Biochemist: The target is an Amphi-Trp domain-containing protein from Rhodobacterales: MGNSKTSFRHDSLQDAKTLKSLLSSLSKGFSKGELTLSDDDDELVLETGELMNLRIKAEREDGRCVFSLRVTWADPAEAPHAKGTPRIDV

The starting antibody Fv, numbered sequentially along each chain, is: VH: QVQLVQSGAEVKKPGASVKVSCKAFGYTFTSHKIHWVRQAPGQGLEWVGWIRPNSGRTNYAQKFQGRVTMTRDTSISTAYMELSRLRSDDTAVYYCARDIIHLFLQTYEVYWGQGTMVTVSS VL: DIQMTQSPSSVSASVGDRVTIACRASQSIGKDLNWYQQRPGKAPQLLIYAASKLASGVPSRFSGSGSGTDFTLTINSLQPEDFATYYCQQDYSPPWTFGGGTKLEIK

Folding the sequences together gives this model.
Amino acid sequence: MGNSKTSFRHDSLQDAKTLKSLLSSLSKGFSKGELTLSDDDDELVLETGELMNLRIKAEREDGRCVFSLRVTWADPAEAPHAKGTPRIDV
Amino acid sequence: QVQLVQSGAEVKKPGASVKVSCKAFGYTFTSHKIHWVRQAPGQGLEWVGWIRPNSGRTNYAQKFQGRVTMTRDTSISTAYMELSRLRSDDTAVYYCARDIIHLFLQTYEVYWGQGTMVTVSS
Amino acid sequence: DIQMTQSPSSVSASVGDRVTIACRASQSIGKDLNWYQQRPGKAPQLLIYAASKLASGVPSRFSGSGSGTDFTLTINSLQPEDFATYYCQQDYSPPWTFGGGTKLEIK
């Protein structure tokens, strides 16, 4: 692969300890303003915005539980007001 | 194979400005912050700030606000730090550094340039 | 700014010794504490991150511990190449701040 990826996907089975470890890394990524999503094969890097939209959904149905978390923000590299002024177009 | 190569030593007089360069090799320059850290002779390490090459956004330590400007040229994978109104206590080695936390590999890496000596003397 | 206080400022030790270096933060930083080694005339190199995790390629004789405000770097079975200055550094919040350093001298 000779070009930057525009998407990244990861699927795995995790127990509570390994999930905690992964979420801790994600928390650190947000704290540093940068998400580097990489595995053995691929890498996607996202620069976070100053202000981000958070959506949490949780469902329980038919013996199945789902928890989802969506965070969205305007790409700082594409923003007309990149210097210090957030712009959110969700 | 990740490498940060800095410009050569500089000698300046008080009141002048200096611009240090940091050229990146072996990774996608726009993907990661470049930090600047200095070390006066015989002293510890002092963070100056960072630049995000992707957006051009910066964050400067308060001590350097108004005197430091960090820029980049993405066409040549190079970051710059300019320090103005130099004084003798700005004499130091200036390092660039790149840090990265890999979320799923769960590793953290910091790569440093070789340093640029800036001497300010009257 | 978060102040980082290292002790001792210098240590003399023999090859094979166990050396312990302390670092204290002026406020809780969780586990957001890194350790660096700097050899004379060289850039710093990361040894430990997240208080206790070894950086890539770092020998297992190095270990780190602590959380909150009190942190420790330990070098077991000291080797001649461990002659260097060691710095703790917090990356909990900007600005990055470093301890004053601990110079390790090998007898």
């Amino acid at each position: 692969m000779g070009n930057s990826k525009t998407s990244f996907r990861h699927d795995s089975l995790q127990d509570a300890k390994t999930l905690k470890s992964l979420l801790s890394s994600l928390s650190k990524g947000f704290s540093k303003g940068e998400l580097t999503l990489s595995d053995d094969d691929d890498e996607l890097v996202l620069e976070t915005g100053e202000l981000m939209n958070l959506r949490i959904k949780a469902e329980r149905e038919d013996g199945r539980c789902v928890f989802s978390l969506r965070v969205t923000w305007a790409d700082p590299a594409e923003a007309p007001h990149a210097k210090g002024t957030p712009r959110i177009d969700v | 194979q990740v490498q940060l190569v800095q410009s050569g030593a500089e000698v300046k007089k008080p009141g002048a400005s200096v611009k240090v360069s940091c050229k990146a090799f072996g990774y996608t320059f726009t993907s990661h912050k470049i930090h600047w850290v200095r070390q006066a002779p015989g002293q510890g390490l002092e963070w100056v700030g960072w630049i995000r090459p992707n957006s051009g956004r910066t964050n400067y330590a308060q001590k350097f606000q108004g005197r430091v400007t960090m820029t980049r040229d993405t066409s040549i994978s190079t970051a710059y730090m300019e320090l103005s109104r130099l004084r003798s206590d700005d004499t130091a080695v200036y390092y660039c550094a790149r840090d990265i936390i890999h979320l799923f590999l769960q590793t953290y890496e910091v790569y440093w340039g070789q340093g640029t000596m800036v001497t300010v003397s009257s | 700014d978060i102040q980082m206080t290292q002790s001792p400022s210098s240590v003399s030790a023999s090859v094979g010794d166990r050396v312990t270096i302390a670092c204290r933060a002026s406020q809780s930083i969780g586990k957001d504490l890194n350790w660096y080694q700097q050899r004379p005339g060289k850039a710093p190199q990361l040894l430990i991150y997240a208080a206790s995790k070894l950086a890539s390629g770092v020998p297992s004789r190095f270990s780190g511990s602590g959380s909150g405000t009190d942190f420790t770097l330990t070098i077991n079975s000291l080797q001649p190449e461990d002659f260097a200055t060691y710095y703790c550094q917090q990356d909990y919040s900007p600005p990055w701040t470093f301890g004053g350093g601990t110079k390790l001298e090998i007898k």

Structural biologist: Every structure and effect on binding here is computed rather than measured.

Biochemist: VH Phe104 rests against target Phe8, His10, Leu22 and Leu37. Does the Phe104→Ile mutant hold on to the target more tightly?

Structural biologist: Seemingly yes, by prediction, so it becomes the working design. Isoleucine keeps those contacts except Leu22, and VH Leu103 gains a backbone hydrogen bond to target Ser25, though VH Arg52 and Tyr108 lose contacts. A compact hydrophobic side chain may seat this loop, CDR-H3, better.

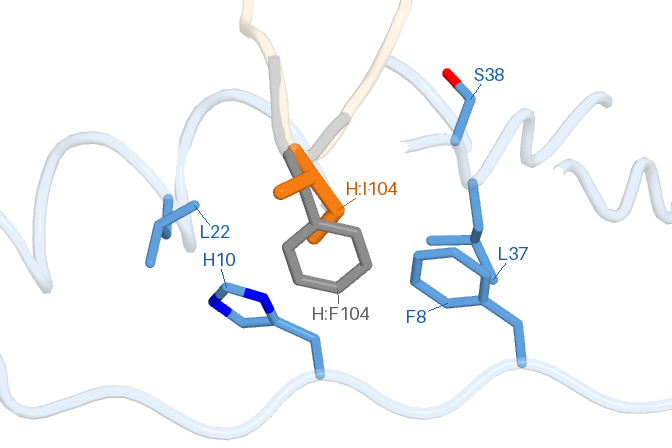
VH Phe104→Ile, with the old side chain gray, the new one orange, and target residues including Phe8, His10 and Leu37 blue. Here and below, any dashes link polar atoms that lie close in one sampled model; only those that persist from model to model count as bonds in the text.

Biochemist: VH Ile101 touches target Lys28. Would Ile101→Leu likely compromise the hold?

Structural biologist: Unlikely; the predicted hold tightens greatly, and the change is kept. Leucine touches both target Lys28 and Lys32, while VH Leu103 reaches target Gly29. Branching farther from the backbone may fit the lysines' hydrocarbon stems better.

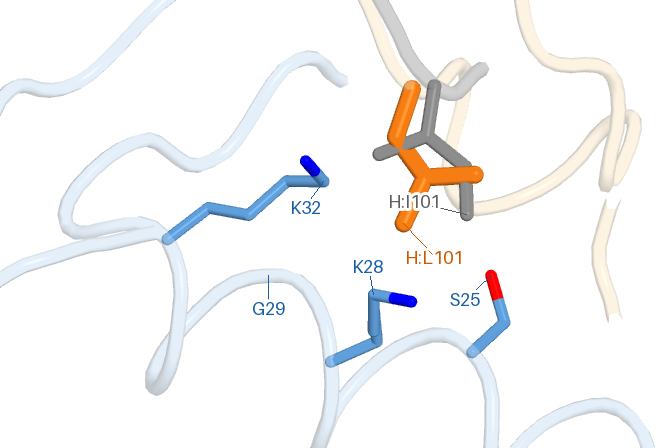
VH Ile101→Leu beside target Lys28, Gly29 and Lys32.

Biochemist: VL Asp91 forms salt bridges with both those lysines. What does Asp91→Trp do to affinity?

Structural biologist: Nothing meaningful; predicted affinity holds steady, so aspartate stays. Tryptophan lies against both lysines and makes a backbone hydrogen bond to target Lys28, perhaps offsetting the lost charge pairing.

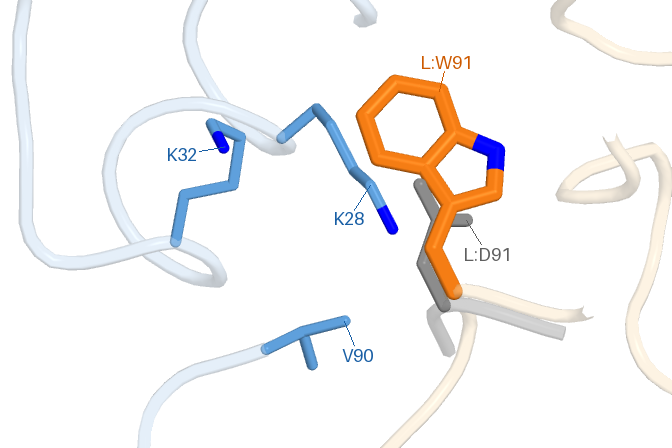
VL Asp91→Trp beside target Lys28 and Lys32.

Biochemist: VH His102 hydrogen-bonds to target Ser38. Does His102→Asp leave binding intact?

Structural biologist: No, it impairs predicted binding. Aspartate still bonds to Ser38, but neighboring VH Leu103 loses its backbone bond to target Ser25 and its contact with Gly29. Negative charge near target Glu43 may unsettle the loop.

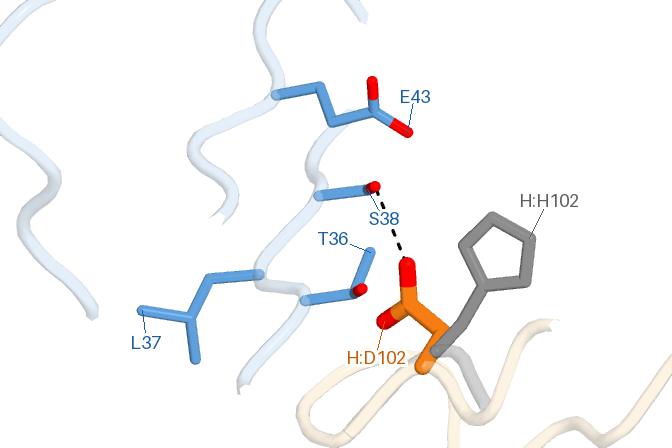
VH His102→Asp beside target Ser38 and Glu43.

Biochemist: VL Pro94 meets Asp89 and Val90 at the target's tail. I hope you don't mind my asking, but does Pro94→Leu reduce the hold?

Structural biologist: No, the modelled hold is about the same, and proline stays. Leucine meets the same residues, so its extra bulk apparently adds little.

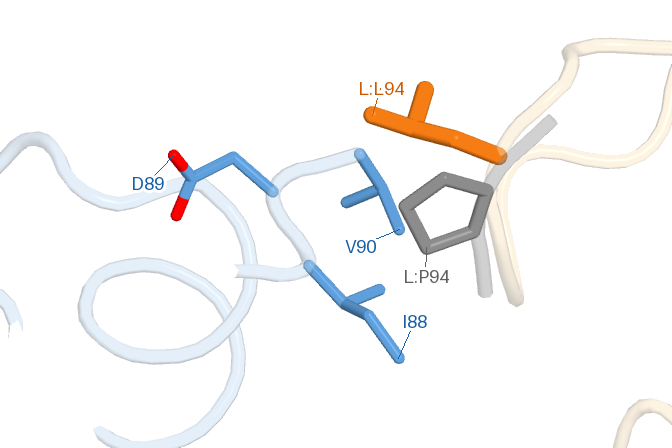
VL Pro94→Leu beside target Asp89 and Val90.

Biochemist: VH Ile104 sits against target Phe8, His10 and Leu37. Does Ile104→Ser weaken the interaction?

Structural biologist: Yes, the computed interaction weakens sharply. Serine hydrogen-bonds to the backbone of target Ser38 but gives up isoleucine's packing. A small polar group probably cannot cover this largely hydrophobic patch.

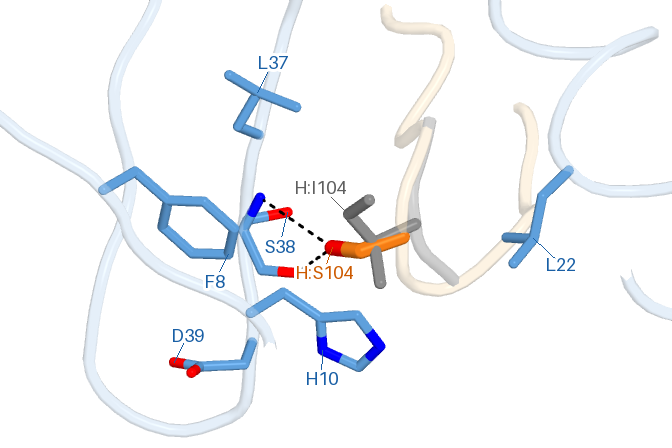
VH Ile104→Ser beside target Phe8, His10, Leu37 and Ser38.

Biochemist: VH Leu103 nestles among target Leu26, Gly29, Leu35 and Leu37, its backbone bonding to Ser25 and Thr36. Does the Leu103→Tyr mutant hold on more tightly?

Structural biologist: Seemingly not; its predicted grip loosens greatly. The backbone bonds survive, but tyrosine trades target Gly29 and Leu35 for Leu22 and Ser25, and VH Leu101 loses target Lys32. The ring is probably too bulky for this groove between helix and strand.

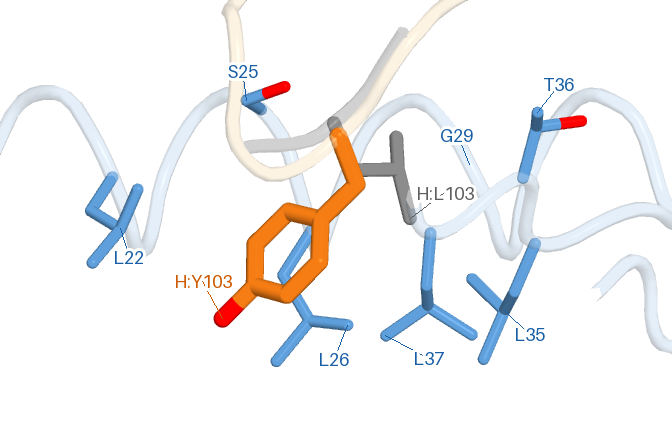
VH Leu103→Tyr among target Leu22, Leu26, Leu35 and Leu37.

Biochemist: VH Leu101 lies along target Lys28 and Lys32. Would Leu101→Thr likely compromise the hold?

Structural biologist: Yes, the prediction is a weaker hold. Threonine hydrogen-bonds to Lys32 but loses the packing against both lysines, suggesting that covering their stems matters more here than adding a polar partner.

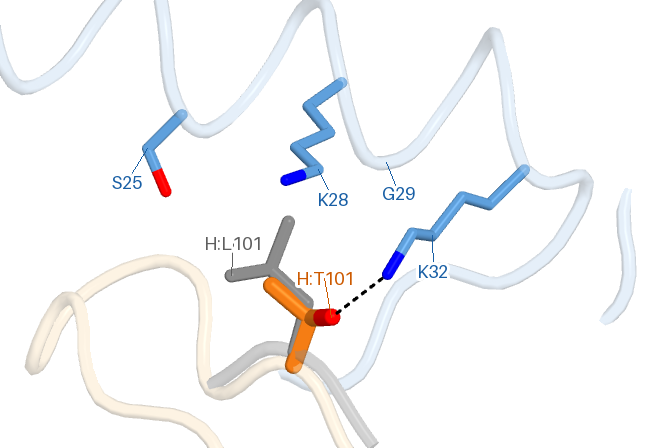
VH Leu101→Thr beside target Lys28 and Lys32.

Biochemist: In the working design, VH Tyr108 leans on target Lys32 and hydrogen-bonds to it. What does Tyr108→Asp do to affinity?

Structural biologist: It lowers predicted affinity steeply. Aspartate forms a salt bridge with target Lys28 but abandons Lys32, and VH Leu103 loses target Gly29. Another charge pair apparently cannot replace the aromatic ring's support.

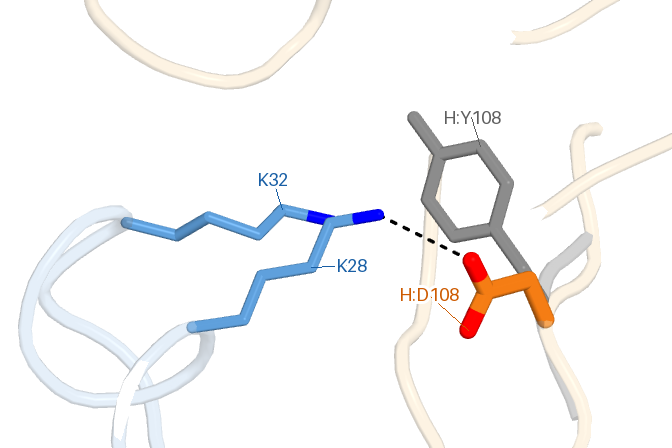
VH Tyr108→Asp beside target Lys28 and Lys32.

Biochemist: VH Asn59 only grazes target Arg87 and Asp89. Does Asn59→Arg leave binding intact?

Structural biologist: Yes, predicted binding is essentially untouched, and asparagine stays. Arginine finds no lasting partner, so this peripheral position probably contributes little.

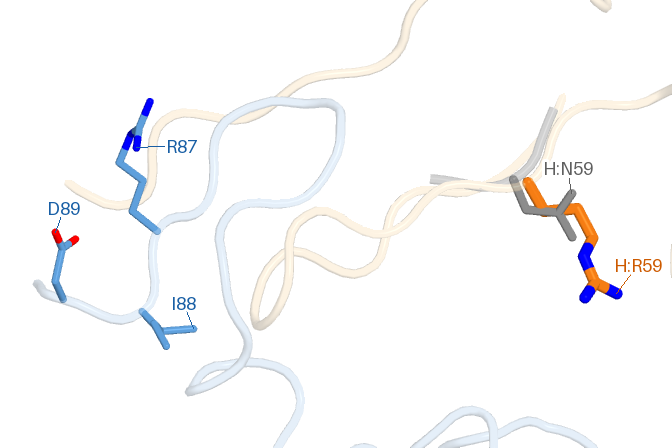
VH Asn59→Arg near target Arg87 and Asp89.

Biochemist: VH Arg57 touches target Pro76 and the similarly charged Arg87. Does Arg57→Gln reduce the hold?

Structural biologist: No, the expected hold hardly moves, so arginine remains. Glutamine just brushes target Glu47 and Arg87; relief from repulsion may balance lost packing. VH Leu101 also loses target Lys32, so that contact alone may not explain leucine's earlier advantage.

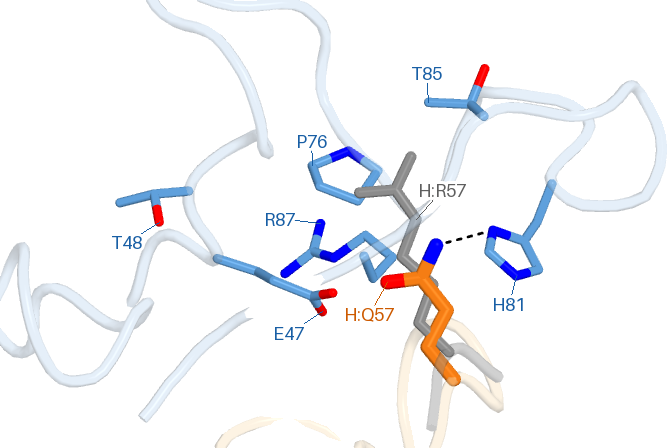
VH Arg57→Gln near target Glu47, Pro76 and Arg87.

Biochemist: VH Ser31, in CDR-H1, contacts target Val45. Does Ser31→Glu weaken the interaction?

Structural biologist: No, the modelled interaction is essentially unaffected, and serine stays. Glutamate keeps that contact while approaching target Glu43; solvent may screen the like charges.

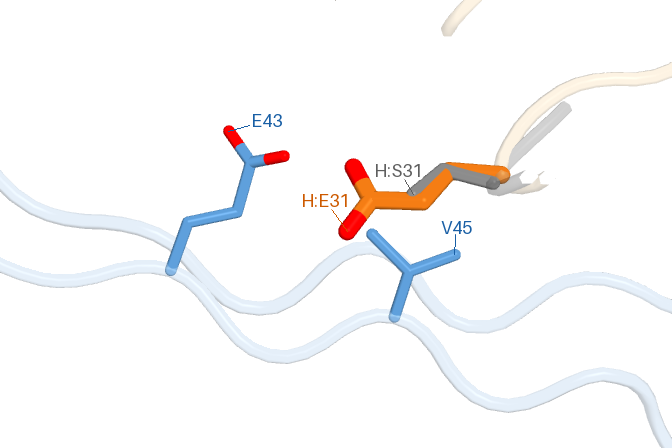
VH Ser31→Glu beside target Glu43 and Val45.

Biochemist: Back to VH Ile104, against target Phe8, His10 and Leu37. Does the Ile104→Val mutant hold on more tightly?

Structural biologist: Seemingly not; its computed grip loosens. Valine keeps Phe8 and His10 but misses Leu37, and VH Leu103 loses target Gly29. One carbon smaller, valine probably underfills the patch.

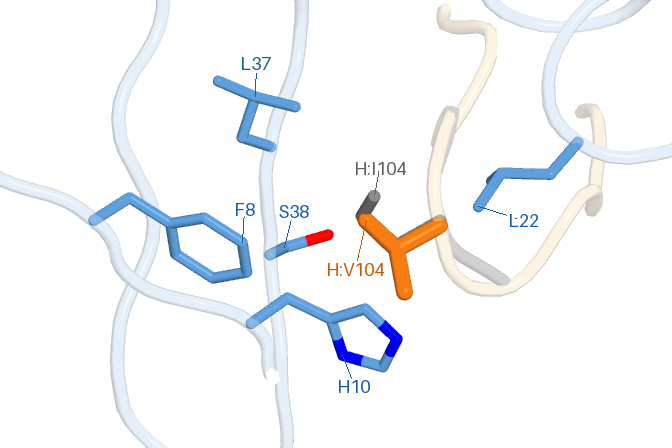
VH Ile104→Val beside target Phe8, His10 and Leu37.

Biochemist: VL Pro94 rests on target Asp89 and Val90. Would Pro94→Lys likely compromise the hold?

Structural biologist: Unlikely; the predicted hold stays about the same, and the change is not kept. Lysine makes no stable contact, even with Asp89, suggesting that the tail offers little anchorage.

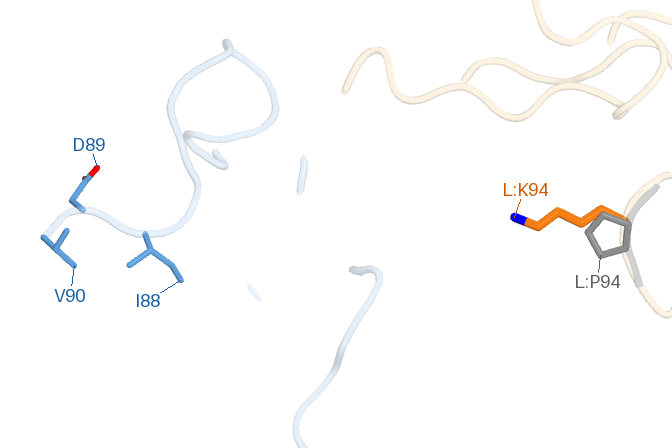
VL Pro94→Lys near target Asp89 and Val90.

Biochemist: VH Leu103 occupies the groove lined by target Leu26, Gly29, Leu35 and Leu37. What does Leu103→Ile do to affinity?

Structural biologist: It raises predicted affinity and joins the working design. Isoleucine retains the backbone bonds and leucine contacts, touching target Ser25 instead of Gly29, while VH Lys33 loses a hydrogen bond to the backbone of target Lys32. Its shape may suit the groove better, though the contacts do not clearly explain the gain.

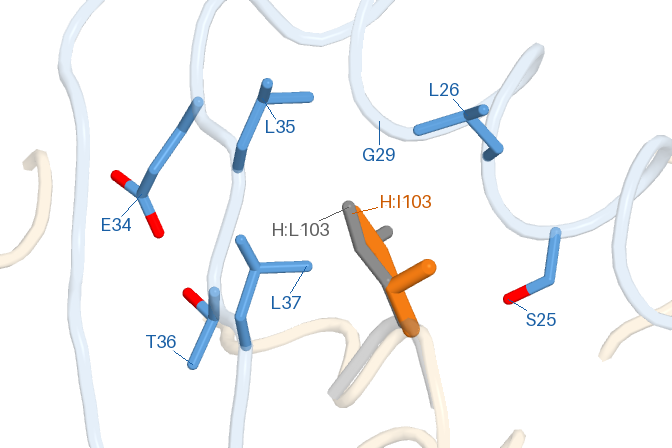
VH Leu103→Ile among target Ser25, Leu26, Leu35 and Leu37.

Biochemist: VL Pro94 now has no consistent target contact. Does Pro94→Tyr leave binding intact?

Structural biologist: Yes, computed binding is essentially untouched, so proline remains. Tyrosine skims target Ser31 and Lys32, probably too lightly to matter. VH Lys33 and Arg57 gain salt bridges to target Glu34 and Glu50, respectively, without evident benefit.

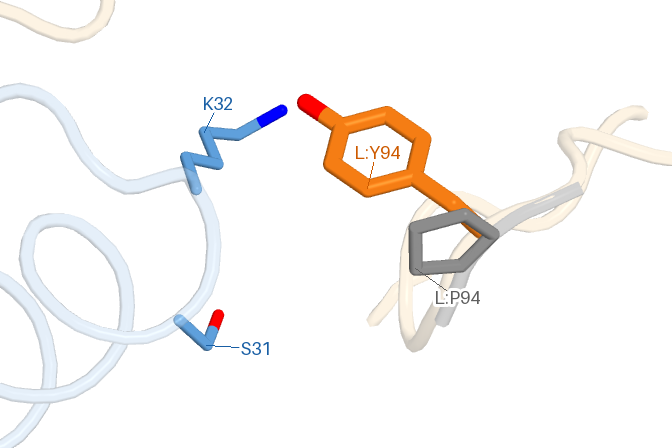
VL Pro94→Tyr near target Ser31 and Lys32.

Biochemist: VH Gln106 hydrogen-bonds to target Ser21 and lies against it and Ser25. Does Gln106→His weaken the interaction?

Structural biologist: Yes, the predicted interaction weakens greatly. Histidine keeps the Ser21 bond but touches target Leu22 instead of Ser25, and new contacts from VH Lys33 and Leu105 do not compensate. A rigid ring may follow the helix less well, but the contacts leave the size of the loss unexplained.

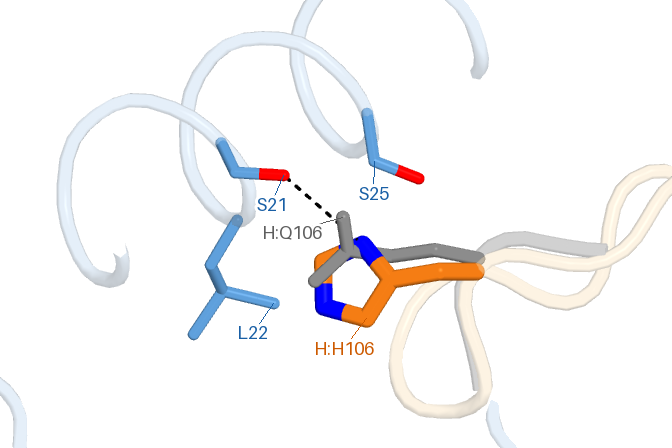
VH Gln106→His beside target Ser21, Leu22 and Ser25.

Biochemist: Which design comes out best overall?

Structural biologist: The one carrying VH Phe104→Ile, Ile101→Leu and Leu103→Ile, predicted to bind far better than the start: VH: QVQLVQSGAEVKKPGASVKVSCKAFGYTFTSHKIHWVRQAPGQGLEWVGWIRPNSGRTNYAQKFQGRVTMTRDTSISTAYMELSRLRSDDTAVYYCARDILHIILQTYEVYWGQGTMVTVSS VL: DIQMTQSPSSVSASVGDRVTIACRASQSIGKDLNWYQQRPGKAPQLLIYAASKLASGVPSRFSGSGSGTDFTLTINSLQPEDFATYYCQQDYSPPWTFGGGTKLEIK

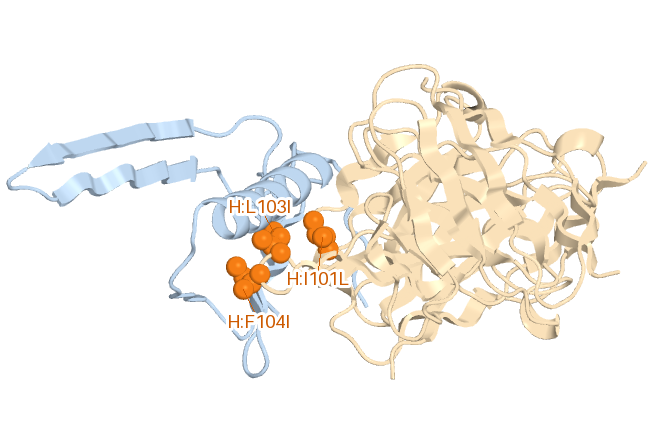
The final complex, with the target pale blue, the binder pale orange and side chains that differ from the start as orange spheres.

Biochemist: What does this target want from a binder?

Structural biologist: The predictions favor a CDR-H3 with closely fitted aliphatic side chains: leucine at VH 101 by target Lys28, isoleucine at VH 103 between helix and strand, its backbone paired with target Thr36, and isoleucine at VH 104 over target Phe8, His10 and Leu37. Around these, they favor keeping VH His102 by target Ser38, VH Gln106 along target Ser21 and Ser25, and VH Tyr108 against target Lys32.

VH 31, 57 and 59 and VL 91 and 94 tolerate the changes tried but gain nothing clear. The predictions argue against aromatic bulk at VH 103 or 104, small or polar side chains at VH 101 or 104, aspartate at VH 102 or 108, and histidine at VH 106. Within this loop, they favor keeping close packing over trading it for a hydrogen bond or salt bridge.